Reading a minibinder interface through its mutations

The target is an SprT-like domain-containing protein from Azospirillum, or possibly one domain of it: MRVANGDSPARTEAKRKAVELVERLPDFIRVGPFDFAILRMDSIRAQEEHKFGFFSATGGEIAIQAEFAHPTKAADTLVHEISHAIFWAYGIEDGDKEERIVNVTASAWCQVYRDNPWLLGWLSEALTGPTALVVKGPLSGLGDVQPGSVTYRPEGMR

The starting design is a 77-residue minibinder: MSAKEKFKKAFKKFKKAFLKFQSYMKQFGKALEEGKSEEELEELAQKAKETFEELARLVPEVIKRDAEYKKEEEAKQ

In silico complex, binder last:
């Protein structure tokens, strides 16, 4: 649960970002003809189960840990659990030929991206480094206005 | 080139990008569990990001070619 001494500012920010991203996941994800609830596990539960996430066909759920150490691991976990849902929803079995697995998986992932427009953006944000953050919101444009005073000064630095 | 062949070409590119993406994400998870340096973790995360961006660019093409291929198959009826 608690990370050992030596967490850098970068790791602290990575943990914060990962928590925020997981909190912003939608309530459901469509995989094939099915909707699966997206659930968050607290860190204690995740540690007890030795899992970052799970897929439950019977429960209609994809669960992932609420507190990852890094956004990339959160993305990895979500992709992994969606893959389990794809295998179940599209009837992919361990004994299937590689060609069938590849063809069905490719089609299923395209459908998941089509049916869940939020997903590509979420993954892109999870995989963006801290120094490349793009801030979006109602206040993002504030302070960008320069009155005519700039035209008076710029090239006349002298 | 037929709709089938266009789909196969687009799919081949998508598969390659997706497998690379999965590989880097798995390597990142393993490195994190093993307590690797922040520099190593950031390098793996950056590679995962780069392969994801390639994958994301390919998704619309694969979807388009799949639809075209299905239409061509239906026209055989």
């Amino acid at each position: 649960m608690r990370v050992a001494n030596g967490d850098s500012p970068a790791r602290t920010e990575a943990k914060r970002k990962a928590v925020e991203l997981v909190e912003r996941l939608p309530d459901f994800i469509r995989v094939g003809p099915f909707d699966f609830a997206i659930l968050r596990m607290d860190s204690i539960r995740a540690q007890e189960e030795h899992k970052f996430g799970f897929f439950s066909a019977t429960g209609g759920e994809i669960a992932i840990q609420a507190e990852f150490a890094h956004p990339t691991k959160a993305a990895d976990t979500l992709v992994h659990e969606i893959s389990h849902a794809i295998f179940w929803a599209y009837g992919i079995e361990d004994g299937d030929k590689e060609e069938r697995i590849v063809n069905v998986t490719a089609s299923a992932w395209c459908q998941v991206y089509r049916d869940n427009p939020w997903l590509l953006g979420w993954l892109s944000e999870a995989l963006t480094g801290p120094t490349a953050l793009v801030v979006k919101g109602p206040l993002s444009g504030l302070g960008d206005v320069q009155p005519g005073s700039v035209t008076y000064r710029p090239e006349g630095m002298r | 080139m037929s709709a089938k062949e266009k789909f196969k070409k687009a799919f081949k590119k998508f598969k390659k990008a997706f497998l690379k993406f999965q590989s880097y994400m798995k390597q990142f998870g393993k490195a994190l569990e093993e307590g690797k340096s922040e520099e190593e973790l950031e390098e793996l995360a950056q590679k995962a990001k780069e392969t994801f961006e390639e994958l994301a660019r390919l998704v619309p093409e694969v979807i388009k070619r799949d639809a075209e291929y299905k239409k061509e198959e239906e026209a055989k009826q």

The site is largely helical. Binder helix 1 runs from target residues V102, A106 and W109 past V79 and D76 to H70, T72 and K73. Helix 2 meets target R11, a patch formed by L120, L123, S124 and L127, and the group C110, Y113 and R114. All structures and binding effects here are computed estimates, and only experiments could confirm them. Each trial mutates the binder and is compared with the current lead, the best design up to that point.

What does K15→H do on helix 1? It is predicted to be harmless, with no clear gain. Histidine rests against target V102 just as lysine did, so this contact seems not to need a long, charged side chain. A few contacts shift elsewhere, and the starting design remains the current lead.

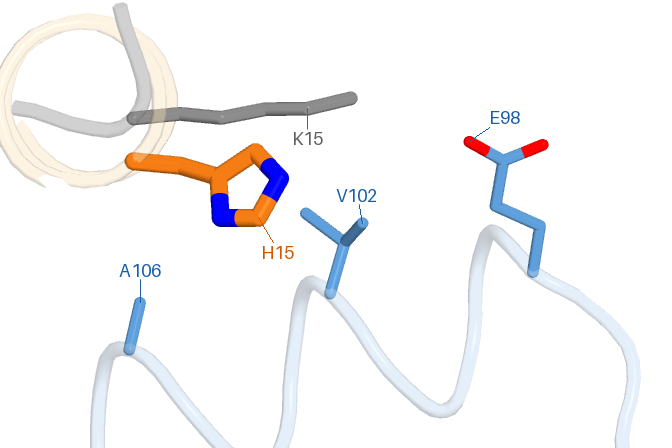
K15→H near target E98, V102 and A106, with the old side chain gray, the new one orange and target residues blue. Here and below, any dashes link polar atoms that lie close in one sampled model; some don't hold up in repeat predictions, and the text doesn't count them.

How does F52→L fare on helix 2? This mutation is predicted to strengthen binding and is carried forward. Leucine touches the same target residues as phenylalanine: L120, L123, S124 and L127. The contacts alone do not explain the gain, though a smaller, more flexible hydrophobic side chain may settle more easily among those leucines.

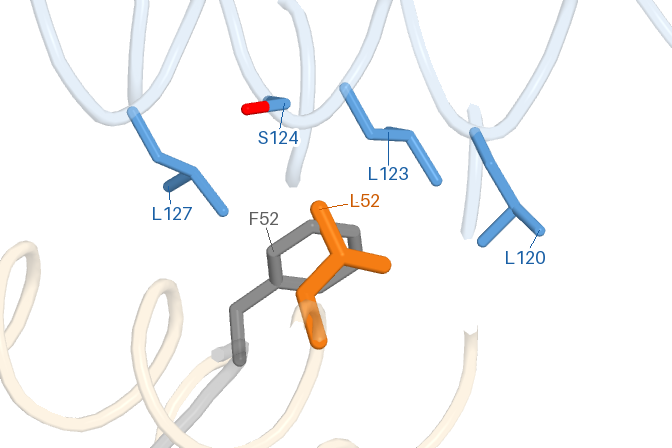
F52→L with target L120, L123, S124 and L127.

What about Q46→I, also on helix 2? The change is predicted to be harmful, and the variant cannot be placed reliably on the target. Q46 has no lasting target contact, so no lost interaction accounts for this. A hydrophobic, beta-branched residue may suit this helical position less well than glutamine.

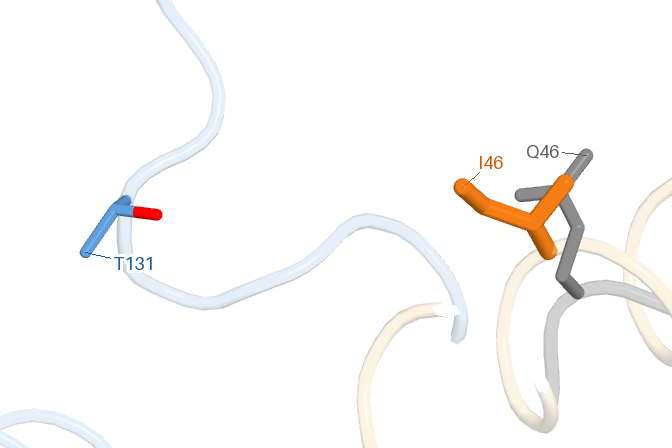
Q46→I near target T131.

What happens with Q22→K/L52→A? Together they are predicted to weaken binding greatly, leaving the binding mode uncertain. Binder Q22 only grazes target S83, whereas L52 sits in the leucine patch, which alanine would leave underfilled. That is a plausible cause, but the new lysine could contribute too.

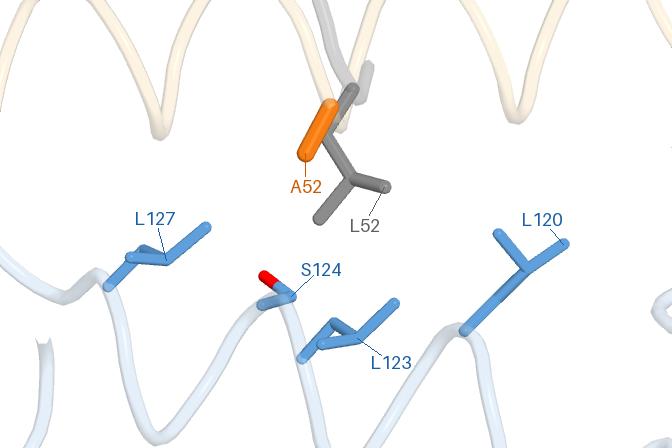
L52→A with target L120, L123, S124 and L127.

How does L52→R compare with the current lead? It is predicted to be very harmful, and no dependable bound arrangement emerges. Arginine has the length to reach target L120, L123 and L127, but it would bring a charge into a mostly nonpolar patch. Position 52 appears to need hydrophobic character as well as size.

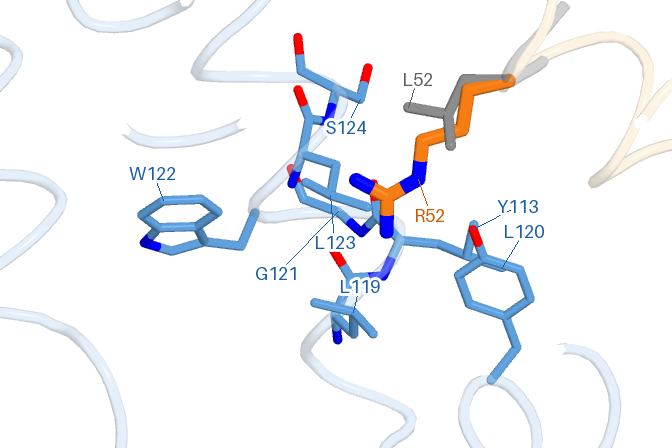
L52→R, laid onto the earlier design's pose, with target Y113, L120, L123 and S124.

One helical turn away, what does A48→I do? Predicted binding weakens sharply, and the binder's placement becomes unclear. A48 already lies against target L127. Isoleucine matches that neighbor in chemistry, so the likely problem is room: where a methyl group makes contact, a branched side chain may push the helices apart.

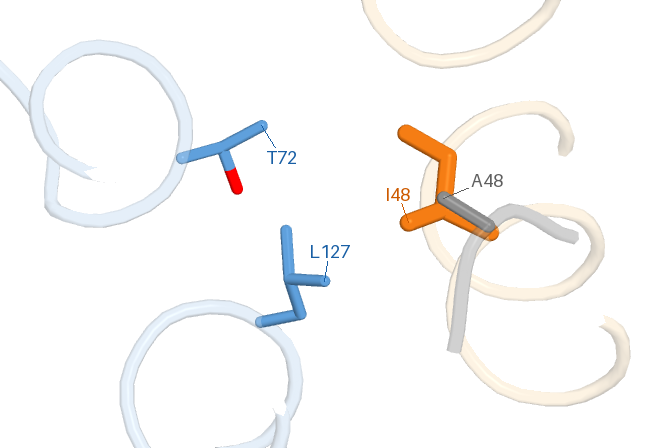
A48→I with target T72 and L127.

What comes of F18→A/A45→Y? The pair is predicted to be very harmful, with no trustworthy model of the complex. Alanine removes the binder ring that lies on target W109, while tyrosine adds a large ring where A45 lightly brushes target T72 and L127. A gap at one site or crowding at the other could be responsible.

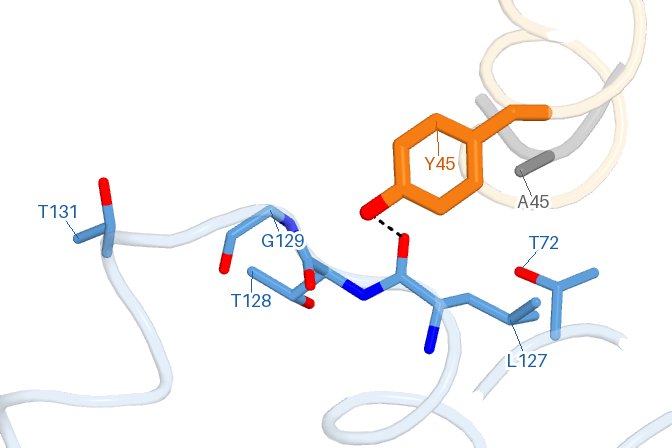
A45→Y with target T72, L127 and T128.

How does the design respond to G29→H/V59→A? These mutations are predicted to weaken binding, and the pose is left in doubt. Binder G29 is only just in reach of target K73 and may lack space for a ring. V59 contacts target C110 and Y113, which alanine would cover less well. The two effects cannot be separated here.

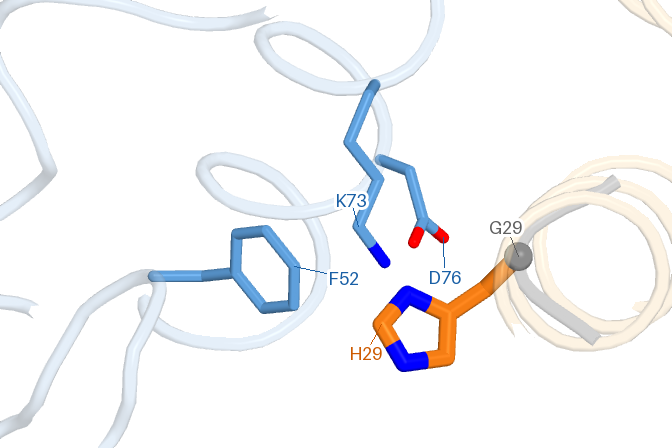
G29→H, laid onto the earlier design's pose, with target F52, K73 and D76.

What does F11→W/F14→K bring to helix 1? A large loss of binding is predicted, without a reliable bound structure. In the current lead, F11 lies on target A106 and F14 on target W109. Tryptophan may be too bulky for the first spot, and lysine trades an aromatic contact for a charge at the second. Either could disturb this end of the interface.

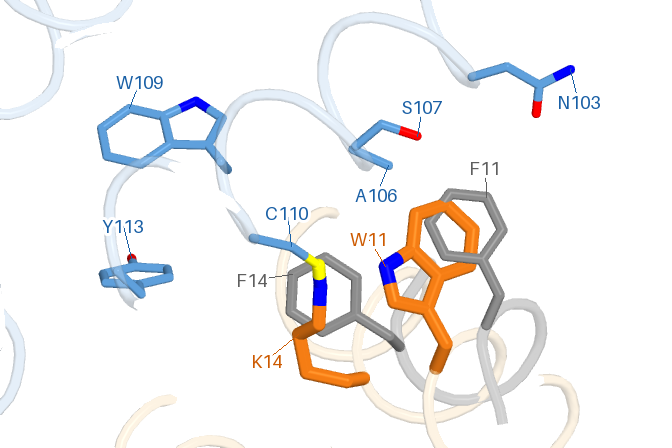
F11→W/F14→K with target N103, A106, S107, W109, C110 and Y113.

Farther along helix 1, what is the effect of M25→H? It is predicted to be strongly harmful, and the binder finds no convincing placement. Methionine fits against target A75, D76 and L127. Despite the nearby aspartate, this spot seems to prefer a pliable nonpolar chain to a rigid polar ring.

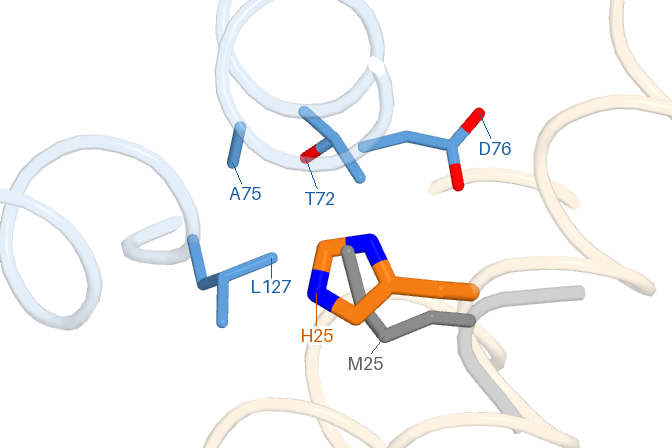
M25→H with target T72, A75, D76 and L127.

Where does K15→A/F18→H take the design? It is predicted to strengthen binding greatly and becomes the current lead. Binder H18 keeps phenylalanine's contact with target W109 and adds both packing and a hydrogen bond with target Y113. K15 has no persistent contact in the previous lead, and A15 only skims target V102 and A106. Elsewhere, binder F11, F21 and Q22 gain contacts with target N103, L123 and V79, respectively. A ring that can also hydrogen bond is an appealing explanation, but the gain belongs to the pair.

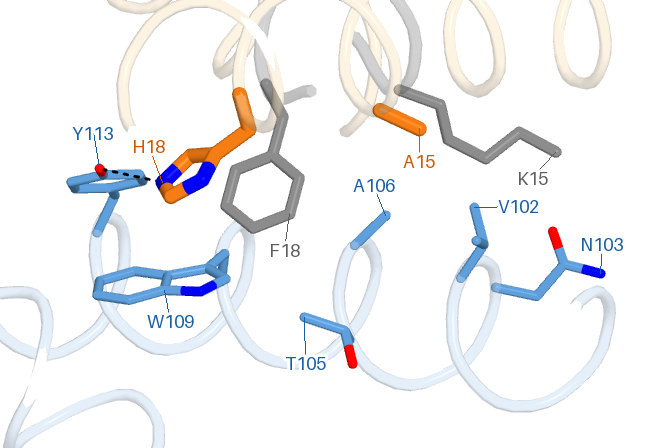
K15→A/F18→H with target V102, A106, W109 and Y113.

What follows from F11→Y/L32→A, at opposite ends of helix 1? The combination is predicted to be very harmful. Tyrosine keeps target A106 and S107 but loses N103, and alanine gives up leucine's light touches on target A69, H70 and K73. The binder shifts, losing the salt bridge from its E38 to target R11 and the hydrogen bond from its K49 to target T128. Either mutation might start that movement.

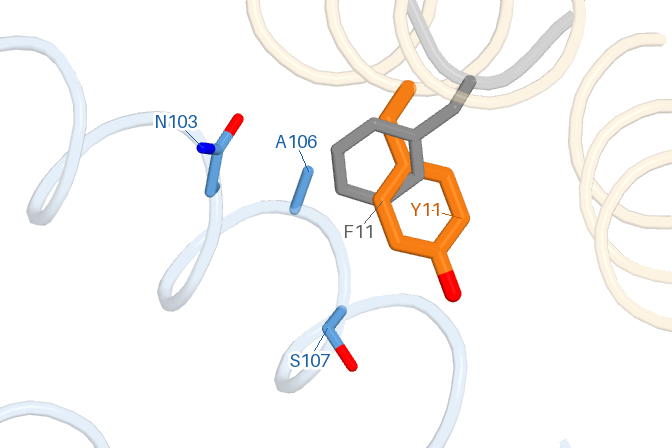
F11→Y with target N103, A106 and S107.

How does H18→F/F28→Y turn out? Binding is predicted to weaken greatly, and the bound arrangement is uncertain. Restoring phenylalanine at 18 removes the group that hydrogen bonds to target Y113. Tyrosine at 28 adds a hydroxyl to a ring lying against target H70 and T72, where it may not fit. Earlier leads hold a pose with F18, which casts some suspicion on Y28 without isolating it.

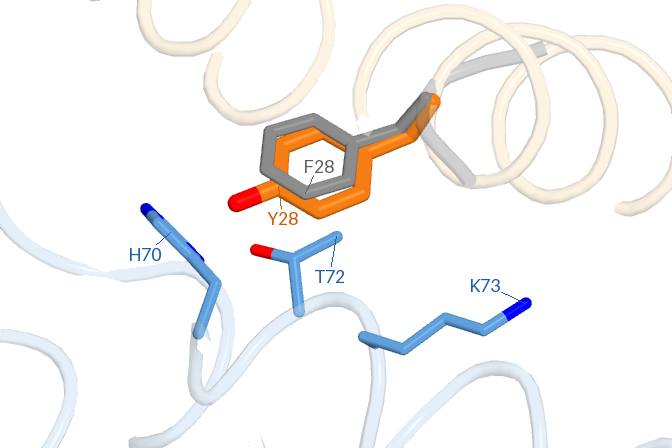
F28→Y, laid onto the earlier design's pose, with target H70, T72 and K73.

What does L32→K do on its own? It is predicted to be highly harmful. Leucine is loosely in touch with target R11, A69, H70 and K73, while lysine keeps no stable contact, perhaps because the target's arginine and lysine repel it. Binder F11, F21 and Q22 each lose a contact too, suggesting that the disturbance travels along the helix.

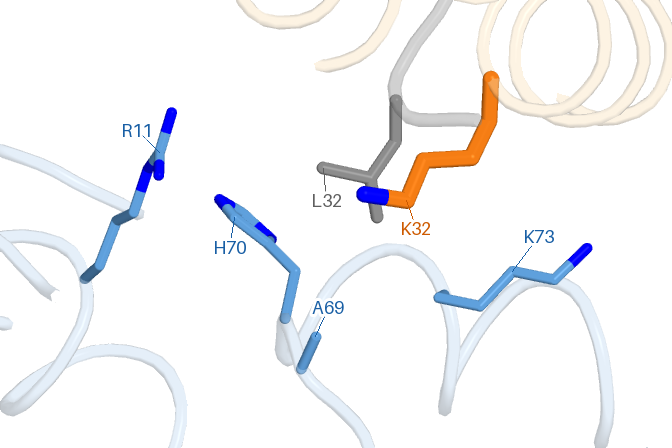
L32→K with target R11, A69, H70 and K73.

Back on helix 2, how does E38→D fare? The mutation is predicted to be harmless, but offers no advantage and is not kept. The shorter aspartate loses glutamate's packing against target R11 while preserving the salt bridge. Either acid seems able to serve here.

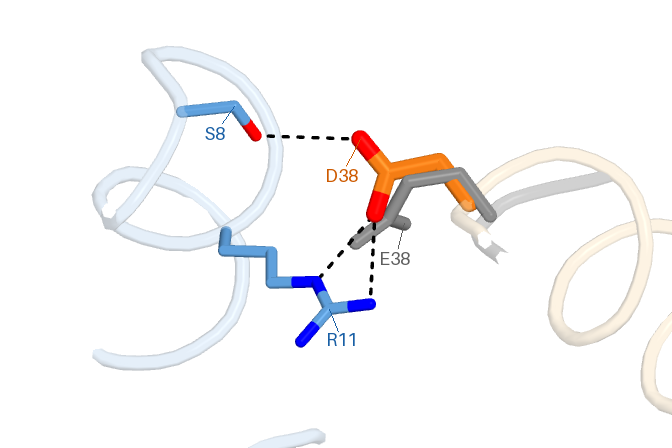
E38→D with target S8 and R11.

What is the result of Q22→L? A steep drop in binding is predicted. In the current lead, glutamine both rests on target V79 and hydrogen bonds to target S83. Leucine cannot make that bond and hardly reaches V79. Binder M25 also trades V79 for target L127. The polar tip of glutamine probably helps keep this part of the helix seated.

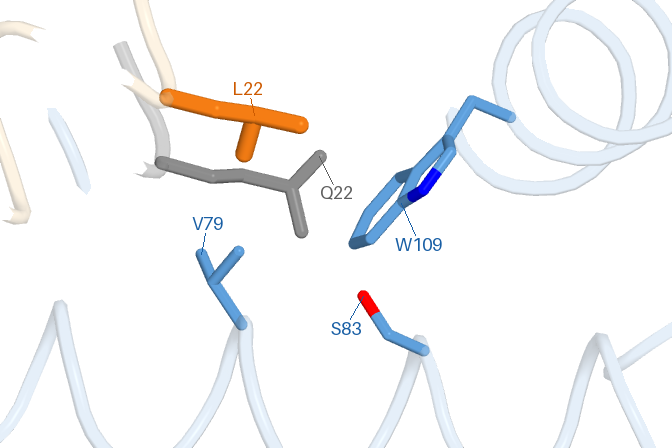
Q22→L with target V79, S83 and W109.

What does V59→F do on helix 2? It is predicted to be helpful and joins the current lead. Valine touches only target Y113 at this stage, whereas phenylalanine spans C110, Y113 and R114, and binder L55 now meets Y113 as well. The ring appears to fill available space, outweighing a few contacts lost elsewhere, including binder K49's hydrogen bond to target T128.

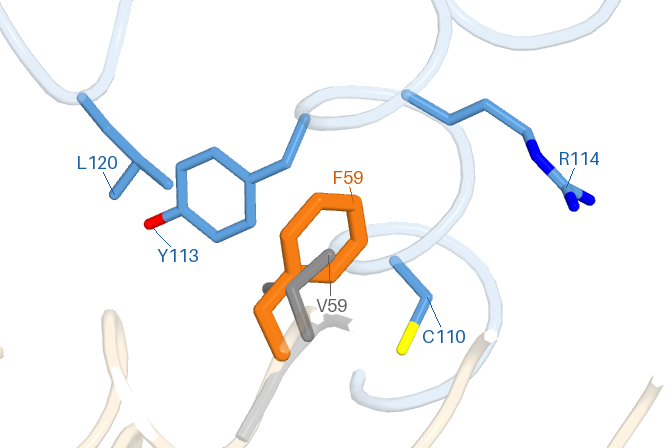
V59→F with target C110, Y113, R114 and L120.

How does M25→L/A45→N play out? The pair is predicted to strengthen binding and is carried forward. Leucine preserves methionine's contacts with target A75, D76 and V79. Asparagine turns alanine's glancing contacts into hydrogen bonds with target T72 and the backbone of target L127. Those bonds may explain the gain, although a better leucine fit could share in it.

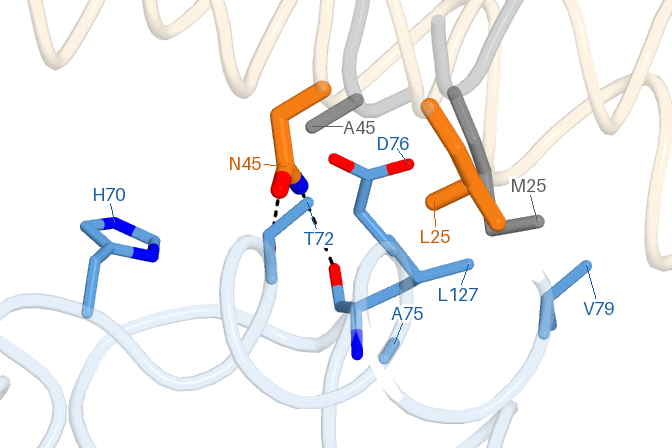
M25→L/A45→N with target T72, A75, D76, V79 and L127.

What happens with F11→L/L32→F? The pair is predicted to be harmless, leaving the current lead in place. Leucine at 11 keeps target A106 but loses N103 and S107. Phenylalanine at 32 extends the contact from target K73 to R11, A69 and H70 as well. A loss at one end may offset a gain at the other, or both may matter little.

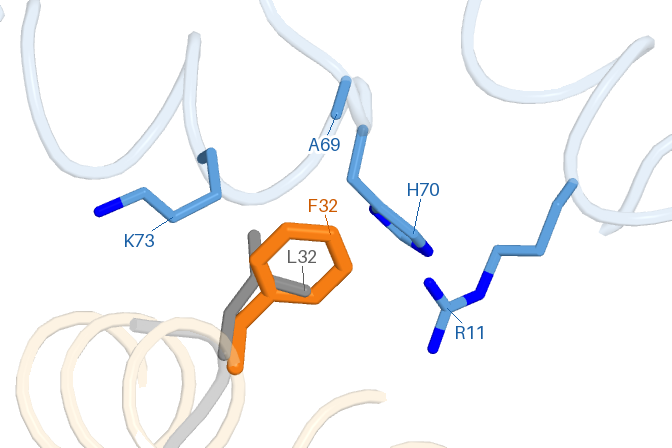
L32→F with target R11, A69, H70 and K73.

The best design overall carries K15→A/F18→H/M25→L/A45→N/F52→L/V59→F. It is predicted to bind far more strongly than the starting design, with a confidently modelled interface.

Its sequence is: MSAKEKFKKAFKKFAKAHLKFQSYLKQFGKALEEGKSEEELEELNQKAKETLEELARLFPEVIKRDAEYKKEEEAKQ

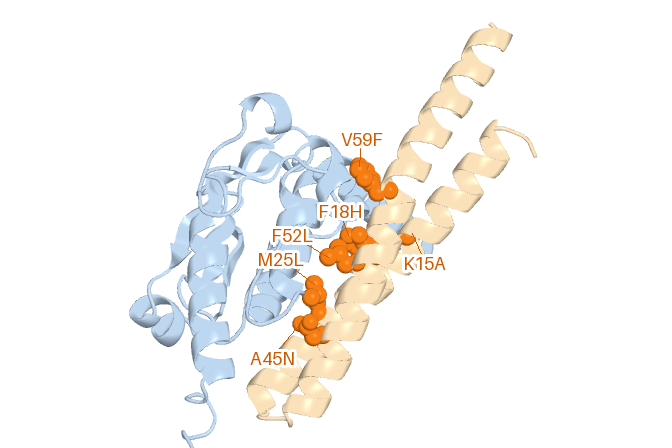
The whole final complex, with the target pale blue, the binder pale orange and side chains that differ from the start as orange spheres.

What does this target want from a binder? The predictions favor nonpolar side chains sized to each spot. Leucine at binder position 52 suits the target's leucine patch, accompanied by F21 and a small A48 against target L127. Phenylalanine at 59 covers target C110, Y113 and R114. Along helix 1, the favored design keeps F11 and F14 over target A106, leucine at 25 beside target A75 and V79, F28 against target H70 and T72, and a hydrophobic residue at 32.

The predictions also favor polar groups that have a partner: binder H18 with target Y113, Q22 with target S83, N45 with target T72 and the L127 backbone, and an acid at 38 with target R11. Binder E33 adds a salt bridge to target K73. Support for H18, A15, L25 and N45 comes only from paired mutations.

The changes to avoid, by these predictions, are a positive charge at binder position 32 or 52, histidine at 25, extra bulk at 48, and hydrophobic replacements such as leucine for Q22 or isoleucine for Q46.